A proline just past the end of a strand sits in the middle of this site, with isoleucines nearby and an arginine further along its loop. The target is a putative Se/S carrier protein-like domain-containing protein from Caloramator, and the binder is a 92-residue minibinder. All structures and outcomes here come from a structural model: they are plausible predictions, unchecked by experiment.

Target sequence: MEYIIVTFESTNFAIQAESVLKSRNLNIQIIPTPREITLSCGISILTQIENLNEIDELVKLGKIRIKEVYKYVKDEVKTLERLRP

Starting binder: GKLEKLLKAIIEVGKEYFGEEKVKEIIEQVEGVENEERKVQTLLWLFLELFYDNGKEVEKFSDEITKKLGANEKDLKKLLKRPVEKFLEFYQ

Structure prediction before any mutation:
Amino acid sequence: MEYIIVTFESTNFAIQAESVLKSRNLNIQIIPTPREITLSCGISILTQIENLNEIDELVKLGKIRIKEVYKYVKDEVKTLERLRP
Amino acid sequence: GKLEKLLKAIIEVGKEYFGEEKVKEIIEQVEGVENEERKVQTLLWLFLELFYDNGKEVEKFSDEITKKLGANEKDLKKLLKRPVEKFLEFYQ
């Protein structure tokens, strides 16, 4: 299963996003922001990559505000690939 | 309740390791957070980041919090253990 990590400029943006995404029945997790990701607040959202299109739409509609999106894979090695911007 | 007790213990241990001025800086990052559970969780993770980045064992920080609480093991595991496990999994 492929995941994305969504980062935020502030903790309150992350909490607002959590609320909105949960209200749309998306399966999400609040996680500590991985160490490799800088200049973002210390909490992020982990969710399935299939949810990215809906997240993009919510951003366009102004319902959530995010900073970056990373593709996240953890096998033997943690891999982060920035997808947005 | 348990969240306020946990919050106080986290702050107290944070002061012992990092000093009051650093703790004030970290508290300011969560000052506007209204959800108490998320406030406590985020604050814990910010302190664990500092501990980890300084080459220290994250579990030692959680052990010191346990000593301050005096809570039974079961309640403490529910309130503290899960956020620490998430930290170890995602922050490295």

The binder meets the target mainly through its third and fifth helices. Each mutant is made from, and compared with, the working design, meaning the best one so far.

## Mutant 1: R38T

R38T, in helix 3, is predicted to be harmful. The arginine lies against target I15 and I30 and forms a salt bridge with E18, despite the like charge of K22 nearby. Threonine touches only target I43, and the binder docks differently. A short, neutral side chain probably cannot supply the same reach or charge.

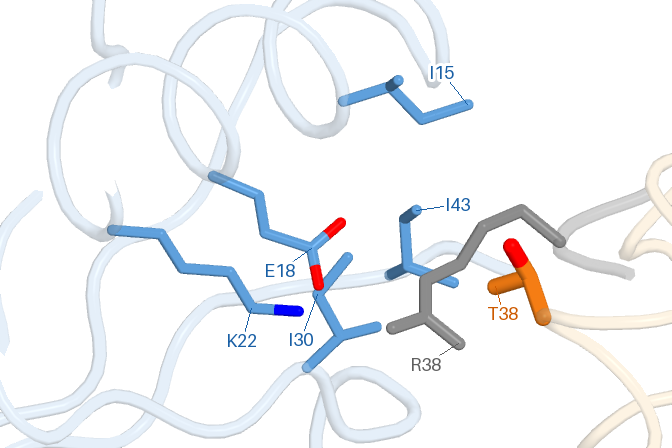
R38T with target I15, E18, K22, I30 and I43; the old side chain is gray, the new one orange and the target's residues blue. Throughout, dashed lines are the polar contacts of just the one model drawn; the text follows the consensus of the predictions, so the two can differ.

## Mutant 2: V33F and L46F

With V33F in a loop and L46F in helix 3, the binder is much less likely to bind, by the model. Binder V33 touches target T11 and I15, while binder L46 has no steady contact. Both new rings reach target I30 and I43, but the pose shifts and binder R38 loses its hold on I15 and I30. The added bulk may displace good contacts, though neither substitution can be blamed alone.

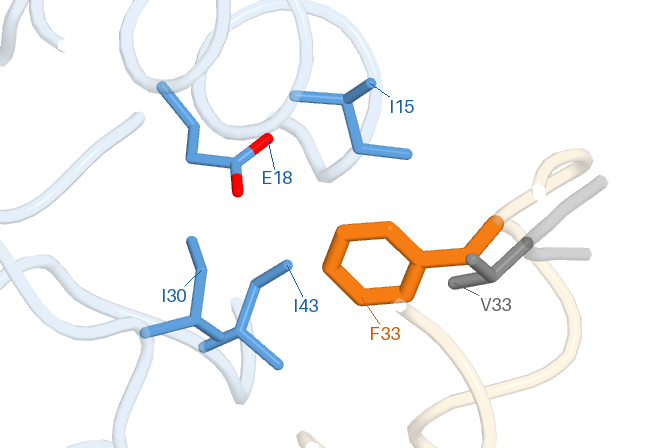
V33F with target I15, E18, I30 and I43, the old binder laid onto the new pose.

## Mutant 3: D53E

The model predicts D53E, in helix 3, to be harmless, with no clear gain. Either acid forms a salt bridge with target R35, so the pairing seems to tolerate an extra methylene. Elsewhere, binder K86 loses its hydrogen bond to target Q29. The working design keeps aspartate.

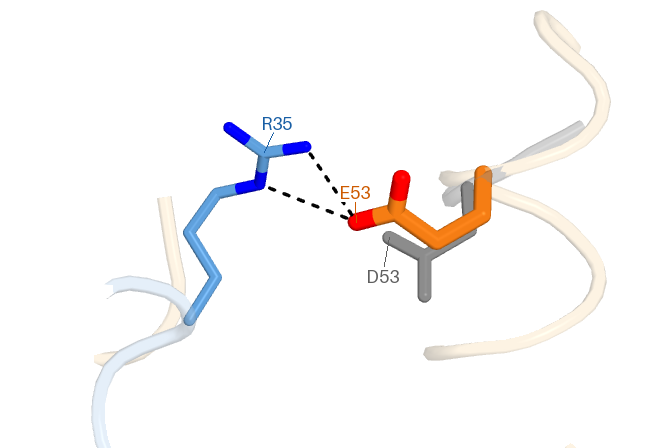
D53E with target R35.

## Mutant 4: F87Y

F87Y, in helix 5, is predicted to be very harmful. The phenylalanine rests against target P32, and with tyrosine the model cannot place the binder reliably. The added hydroxyl may lack room or a polar partner.

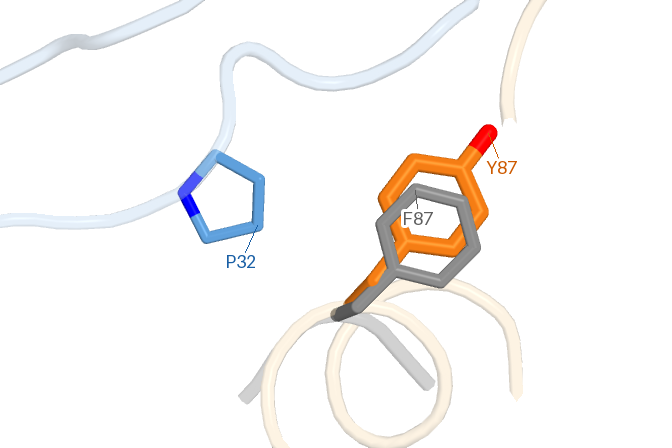
F87Y with target P32.

## Mutant 5: F90R

F90R, also in helix 5, leaves the binder far less likely to bind, by the model. The phenylalanine sits among target I31, P32, L46 and Y72, and its backbone hydrogen-bonds to K78. Arginine yields no dependable pose, plausibly because a flexible, charged side chain suits this hydrophobic patch poorly.

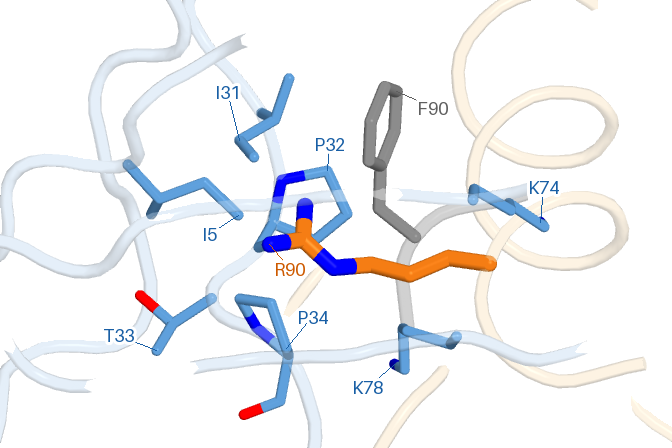
F90R laid onto the earlier pose, with target I5, I31, P32, T33, P34, K74 and K78.

## Mutant 6: K86E and F90D

Together, K86E and F90D in helix 5 are predicted to do great harm. Binder K86 hydrogen-bonds to target Q29 and the backbone of I30, and the mutant has no trustworthy pose. Glutamate cannot donate hydrogen bonds as lysine does, and aspartate brings charge to the hydrophobic patch. Either could be responsible.

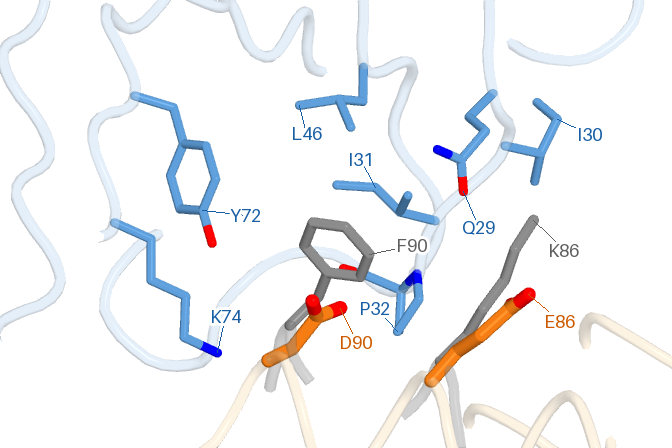
F90D and K86E laid onto the earlier pose, with target Q29, I30, I31, P32, L46, Y72 and K74.

## Mutant 7: E89Q and F90L

The mutant carrying E89Q and F90L is less likely to bind, by the model. It docks differently, and the backbone at binder position 89 trades its hydrogen bond to target K74 for one to Q48. Leucine keeps target L46 but leaves I31, P32 and Y72 for Y3 and N27. It may anchor helix 5 less well than the ring, although E89Q could contribute.

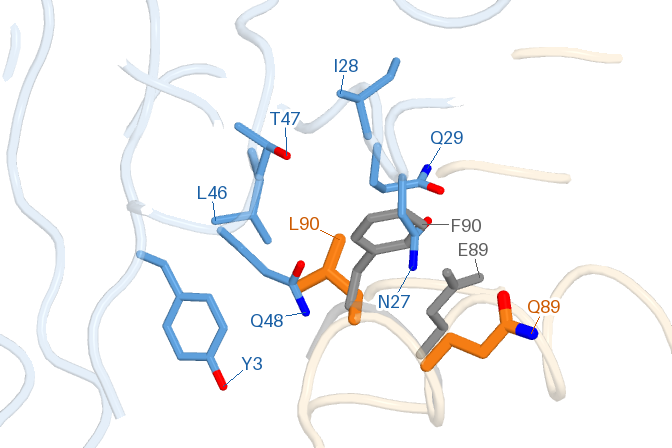
F90L and E89Q with target Y3, N27, I28, Q29, L46, T47 and Q48, the old binder laid onto the new pose.

## Mutant 8: K86S

K86S is predicted to be strongly harmful, and the model settles on no clear arrangement. Serine is probably too short to replace the lysine's hydrogen bonds to target Q29 and I30, and offers little nonpolar surface in exchange.

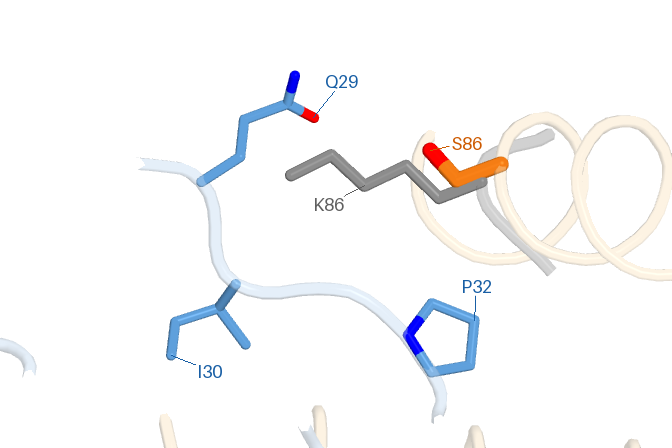
K86S laid onto the earlier pose, with target Q29, I30 and P32.

## Mutant 9: L69A

L69A, in helix 4, is predicted to be helpful. Neither residue makes steady contact with the target, and the backbone of binder G32 loses a hydrogen bond to target N12, so the contacts do not explain the gain. L69A joins the working design and is present in every later mutant.

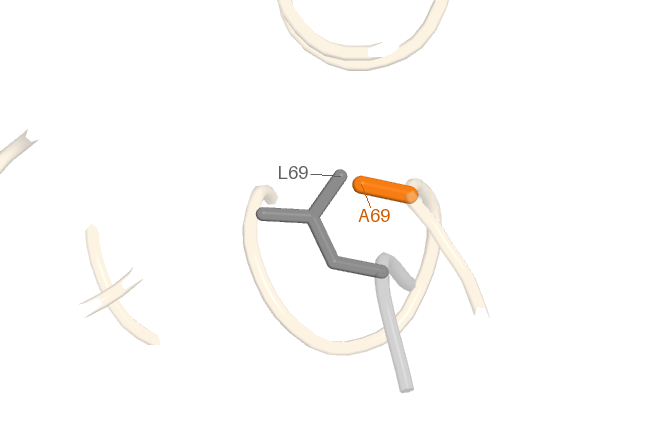
L69A, with no target residue close enough to be drawn.

## Mutant 10: R38N and E89V

Combining R38N with E89V makes binding much less likely, by the model, and the binder's placement becomes uncertain. Asparagine lacks the charge that pairs binder R38 with target E18, echoing R38T. Binder E89 bonds to target K74 through its backbone, but valine is a poorer helix former and may share the blame.

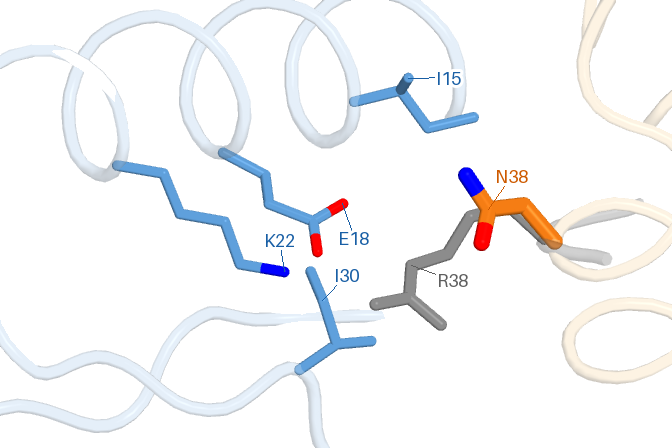
R38N laid onto the earlier pose, with target I15, E18, K22 and I30.

## Mutant 11: K86I

K86I is predicted to be harmless, leaving the design about level. The hydrogen bonds to target Q29 and I30 give way to nonpolar contact with I31, and binder F87 sits more firmly against P32. Set beside K86S, this suggests that hydrophobic bulk can stand in for the polar contacts. The working design retains lysine.

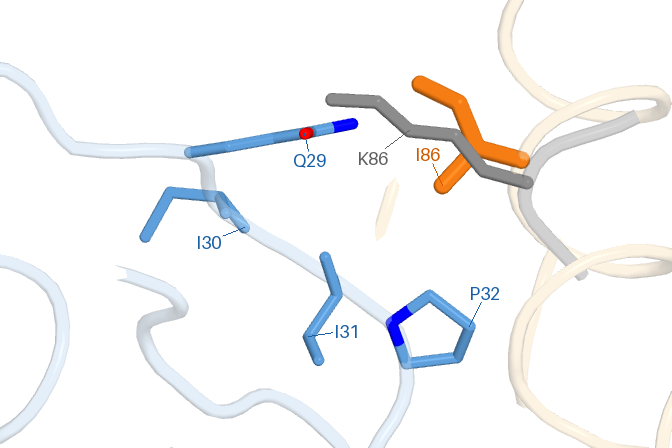
K86I with target Q29, I30, I31 and P32.

## Mutant 12: W45Q and D53E

The pair W45Q and D53E, both in helix 3, is predicted to be very harmful, with no reliable docking. Binder W45 spreads across target I30, I31, P32 and I43, a nonpolar surface that glutamine is ill suited to cover. D53E alone was neutral in the starting design, so W45Q is the likelier cause.

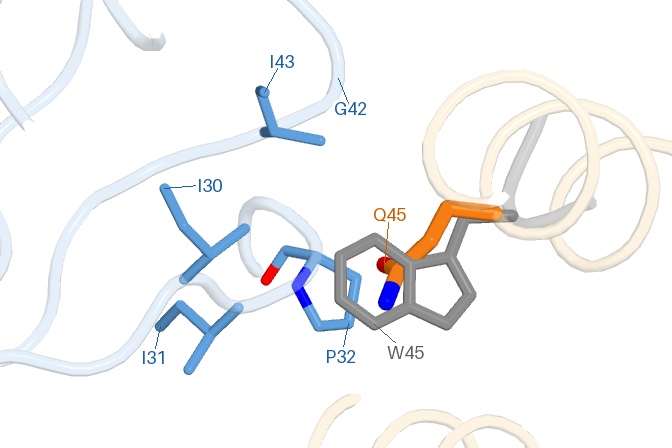
W45Q laid onto the earlier pose, with target I30, I31, P32, G42 and I43.

## Mutant 13: F90I

By the model, F90I makes the binder far less likely to bind. Of the ring's hydrophobic partners, isoleucine keeps only target L46. The pose shifts, and binder K86 loses its hydrogen bond to the target I30 backbone. Hydrophobicity alone appears insufficient here; the ring's size and flat shape probably matter.

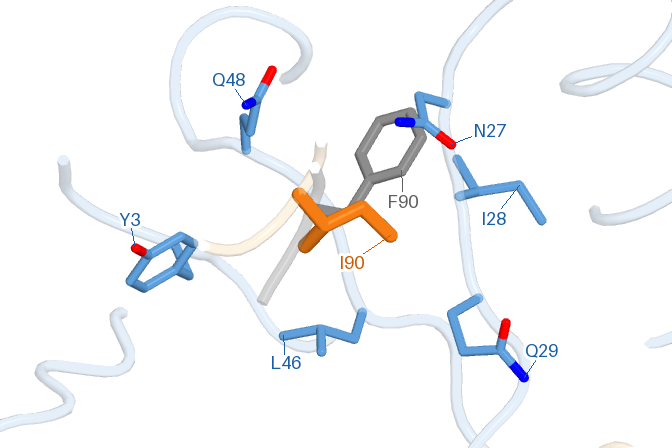
F90I with target Y3, N27, I28, Q29, L46 and Q48, the old binder laid onto the new pose.

## Mutant 14: W45Y and F90V

W45Y with F90V is predicted to be harmful. Tyrosine keeps the tryptophan's partners, target I30, I31, P32 and I43. Valine touches target P32 and P34 but gives up I31, L46 and Y72, and binder K86 again loses its bond to I30. The contacts point toward F90V, without showing that W45Y is free of cost.

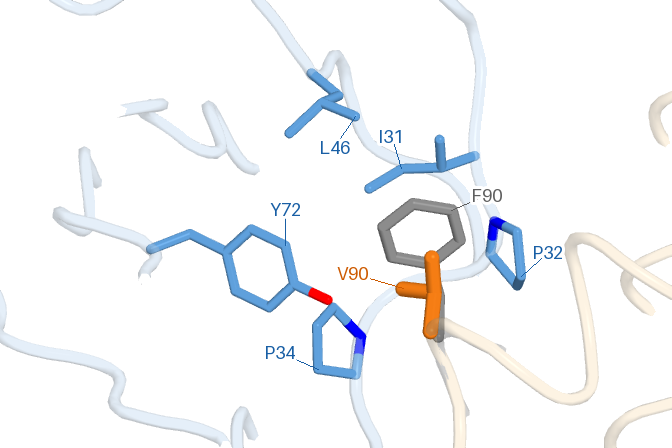
F90V with target I31, P32, P34, L46 and Y72.

## Mutant 15: W45R

Great harm is predicted for W45R, which leaves the binder without a well-defined position. Arginine is long, but puts a charge where the indole covers the target's isoleucines and P32. As with glutamine, the likely problem is a polar group on a nonpolar surface.

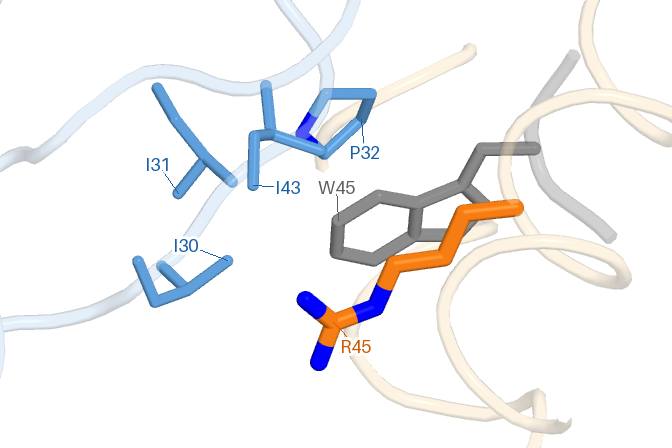
W45R laid onto the earlier pose, with target I30, I31, P32 and I43.

## Mutant 16: N72L and F90I

A binder with both N72L and F90I is much less likely to bind, by the model. Binder position 72, in a loop, has no steady target contact before or after. Isoleucine now touches target I31, P32 and P34 but misses L46 and Y72, and binder K86 and Y91 lose hydrogen bonds to the target backbone. F90I fares similarly alone, so it could account for the result.

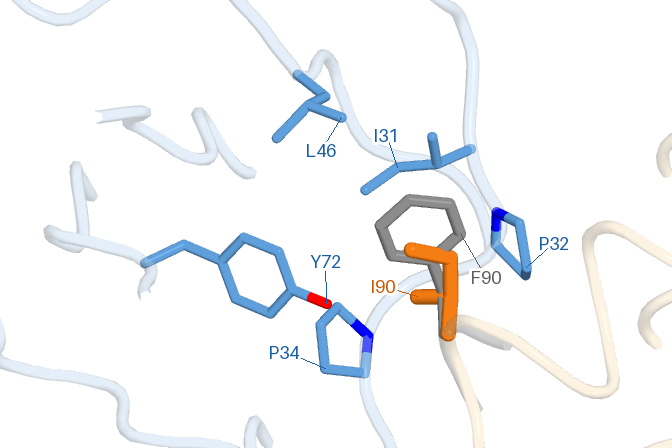
F90I with target I31, P32, P34, L46 and Y72.

## Mutant 17: F87W

F87W is predicted to be severely harmful, and no credible pose emerges. In the working design, binder F87 only grazes target P32, so lost contact explains little. Taken with F87Y, the result suggests there is no room for anything larger than phenylalanine.

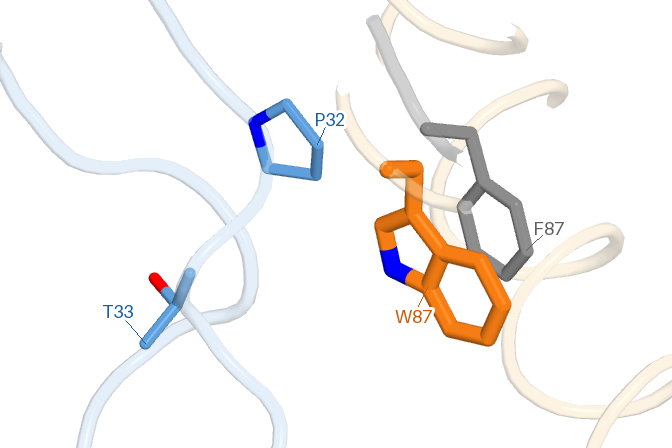
F87W laid onto the earlier pose, with target P32 and T33.

## Mutant 18: T42H and F90V

T42H, in helix 3, together with F90V makes binding far less likely, by the model. Histidine keeps the threonine's contact with target I43, adds G42 and hydrogen-bonds to T11. Valine reaches target I31, P32 and P34 but not L46 or Y72, and binder Y91 and Q92 lose backbone hydrogen bonds. The new contacts do not appear to offset these losses, and the histidine's own effect is unresolved.

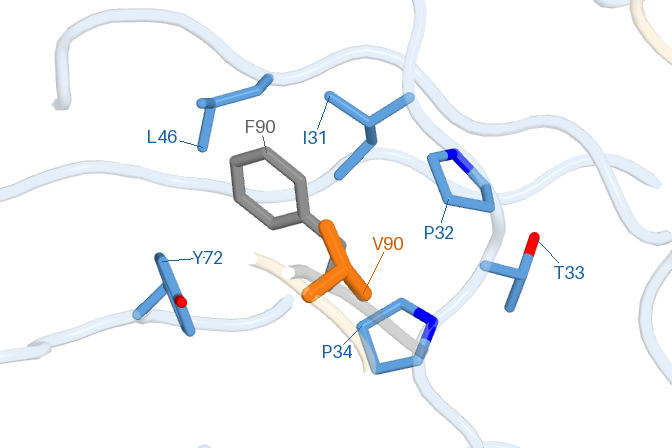
F90V with target I31, P32, T33, P34, L46 and Y72.

## Mutant 19: L46F and E49M

L46F and E49M, both in helix 3, are together predicted to be helpful. The original residues merely brush target G42. Phenylalanine now lies against target C41, G42 and I43, and methionine against P32 and C41. Binder F87 closes on P32, while V33 lets go of target I15 and T42 of I43. Better nonpolar coverage around target C41 is the likely benefit, but neither substitution earns the credit alone, and L46F fared badly beside V33F. Both are carried forward.

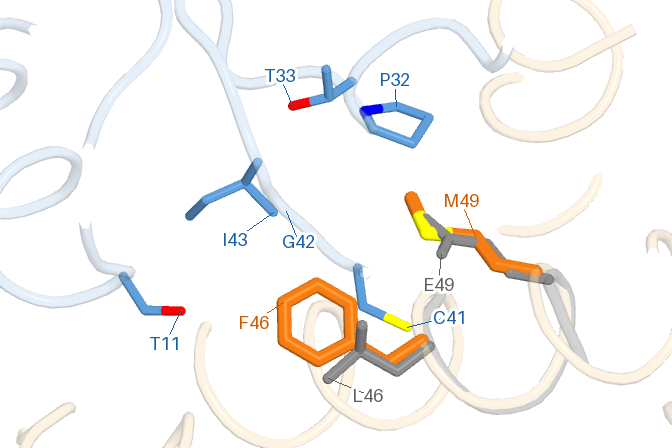
L46F and E49M with target T11, P32, T33, C41, G42 and I43.

## What the predictions favor

The best design overall carries L46F, E49M and L69A. By the model, it is far more likely to bind than the starting binder, and its interface is predicted with confidence.

Final binder: GKLEKLLKAIIEVGKEYFGEEKVKEIIEQVEGVENEERKVQTLLWFFLMLFYDNGKEVEKFSDEITKKAGANEKDLKKLLKRPVEKFLEFYQ

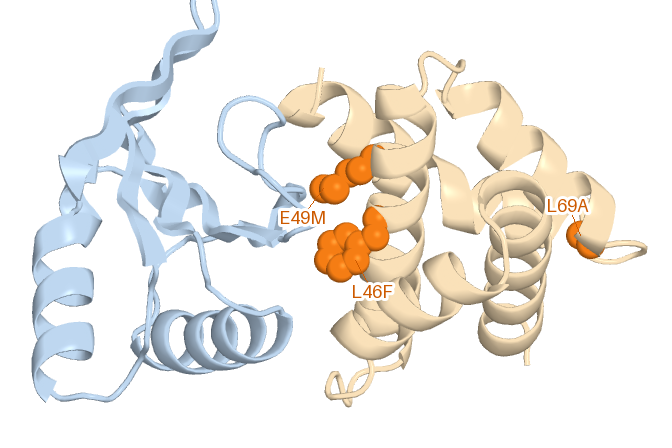
The whole final complex, with the target pale blue, the binder pale orange and the side chains that differ from the start as orange spheres.

The predictions favor hydrophobic, largely aromatic coverage around target P32. Binder W45 spans target I30, I31, P32 and I43, F90 reaches across to L46 and Y72, and F87 flanks the proline. Binder F46 and M49, as a pair, extend this cover to target C41. Away from the interface, alanine is preferred to leucine at binder position 69, for reasons the contacts do not show.

At the edges, the model favors arginine at binder position 38, facing target E18, and accepts either acid at 53, facing target R35. Binder position 86 takes lysine or isoleucine, but not serine.

The changes to avoid in the binder are polar or charged side chains at 45, charged or smaller aliphatic ones at 90, larger rings at 87, short neutral residues at 38, and phenylalanine at 33 and 46 together.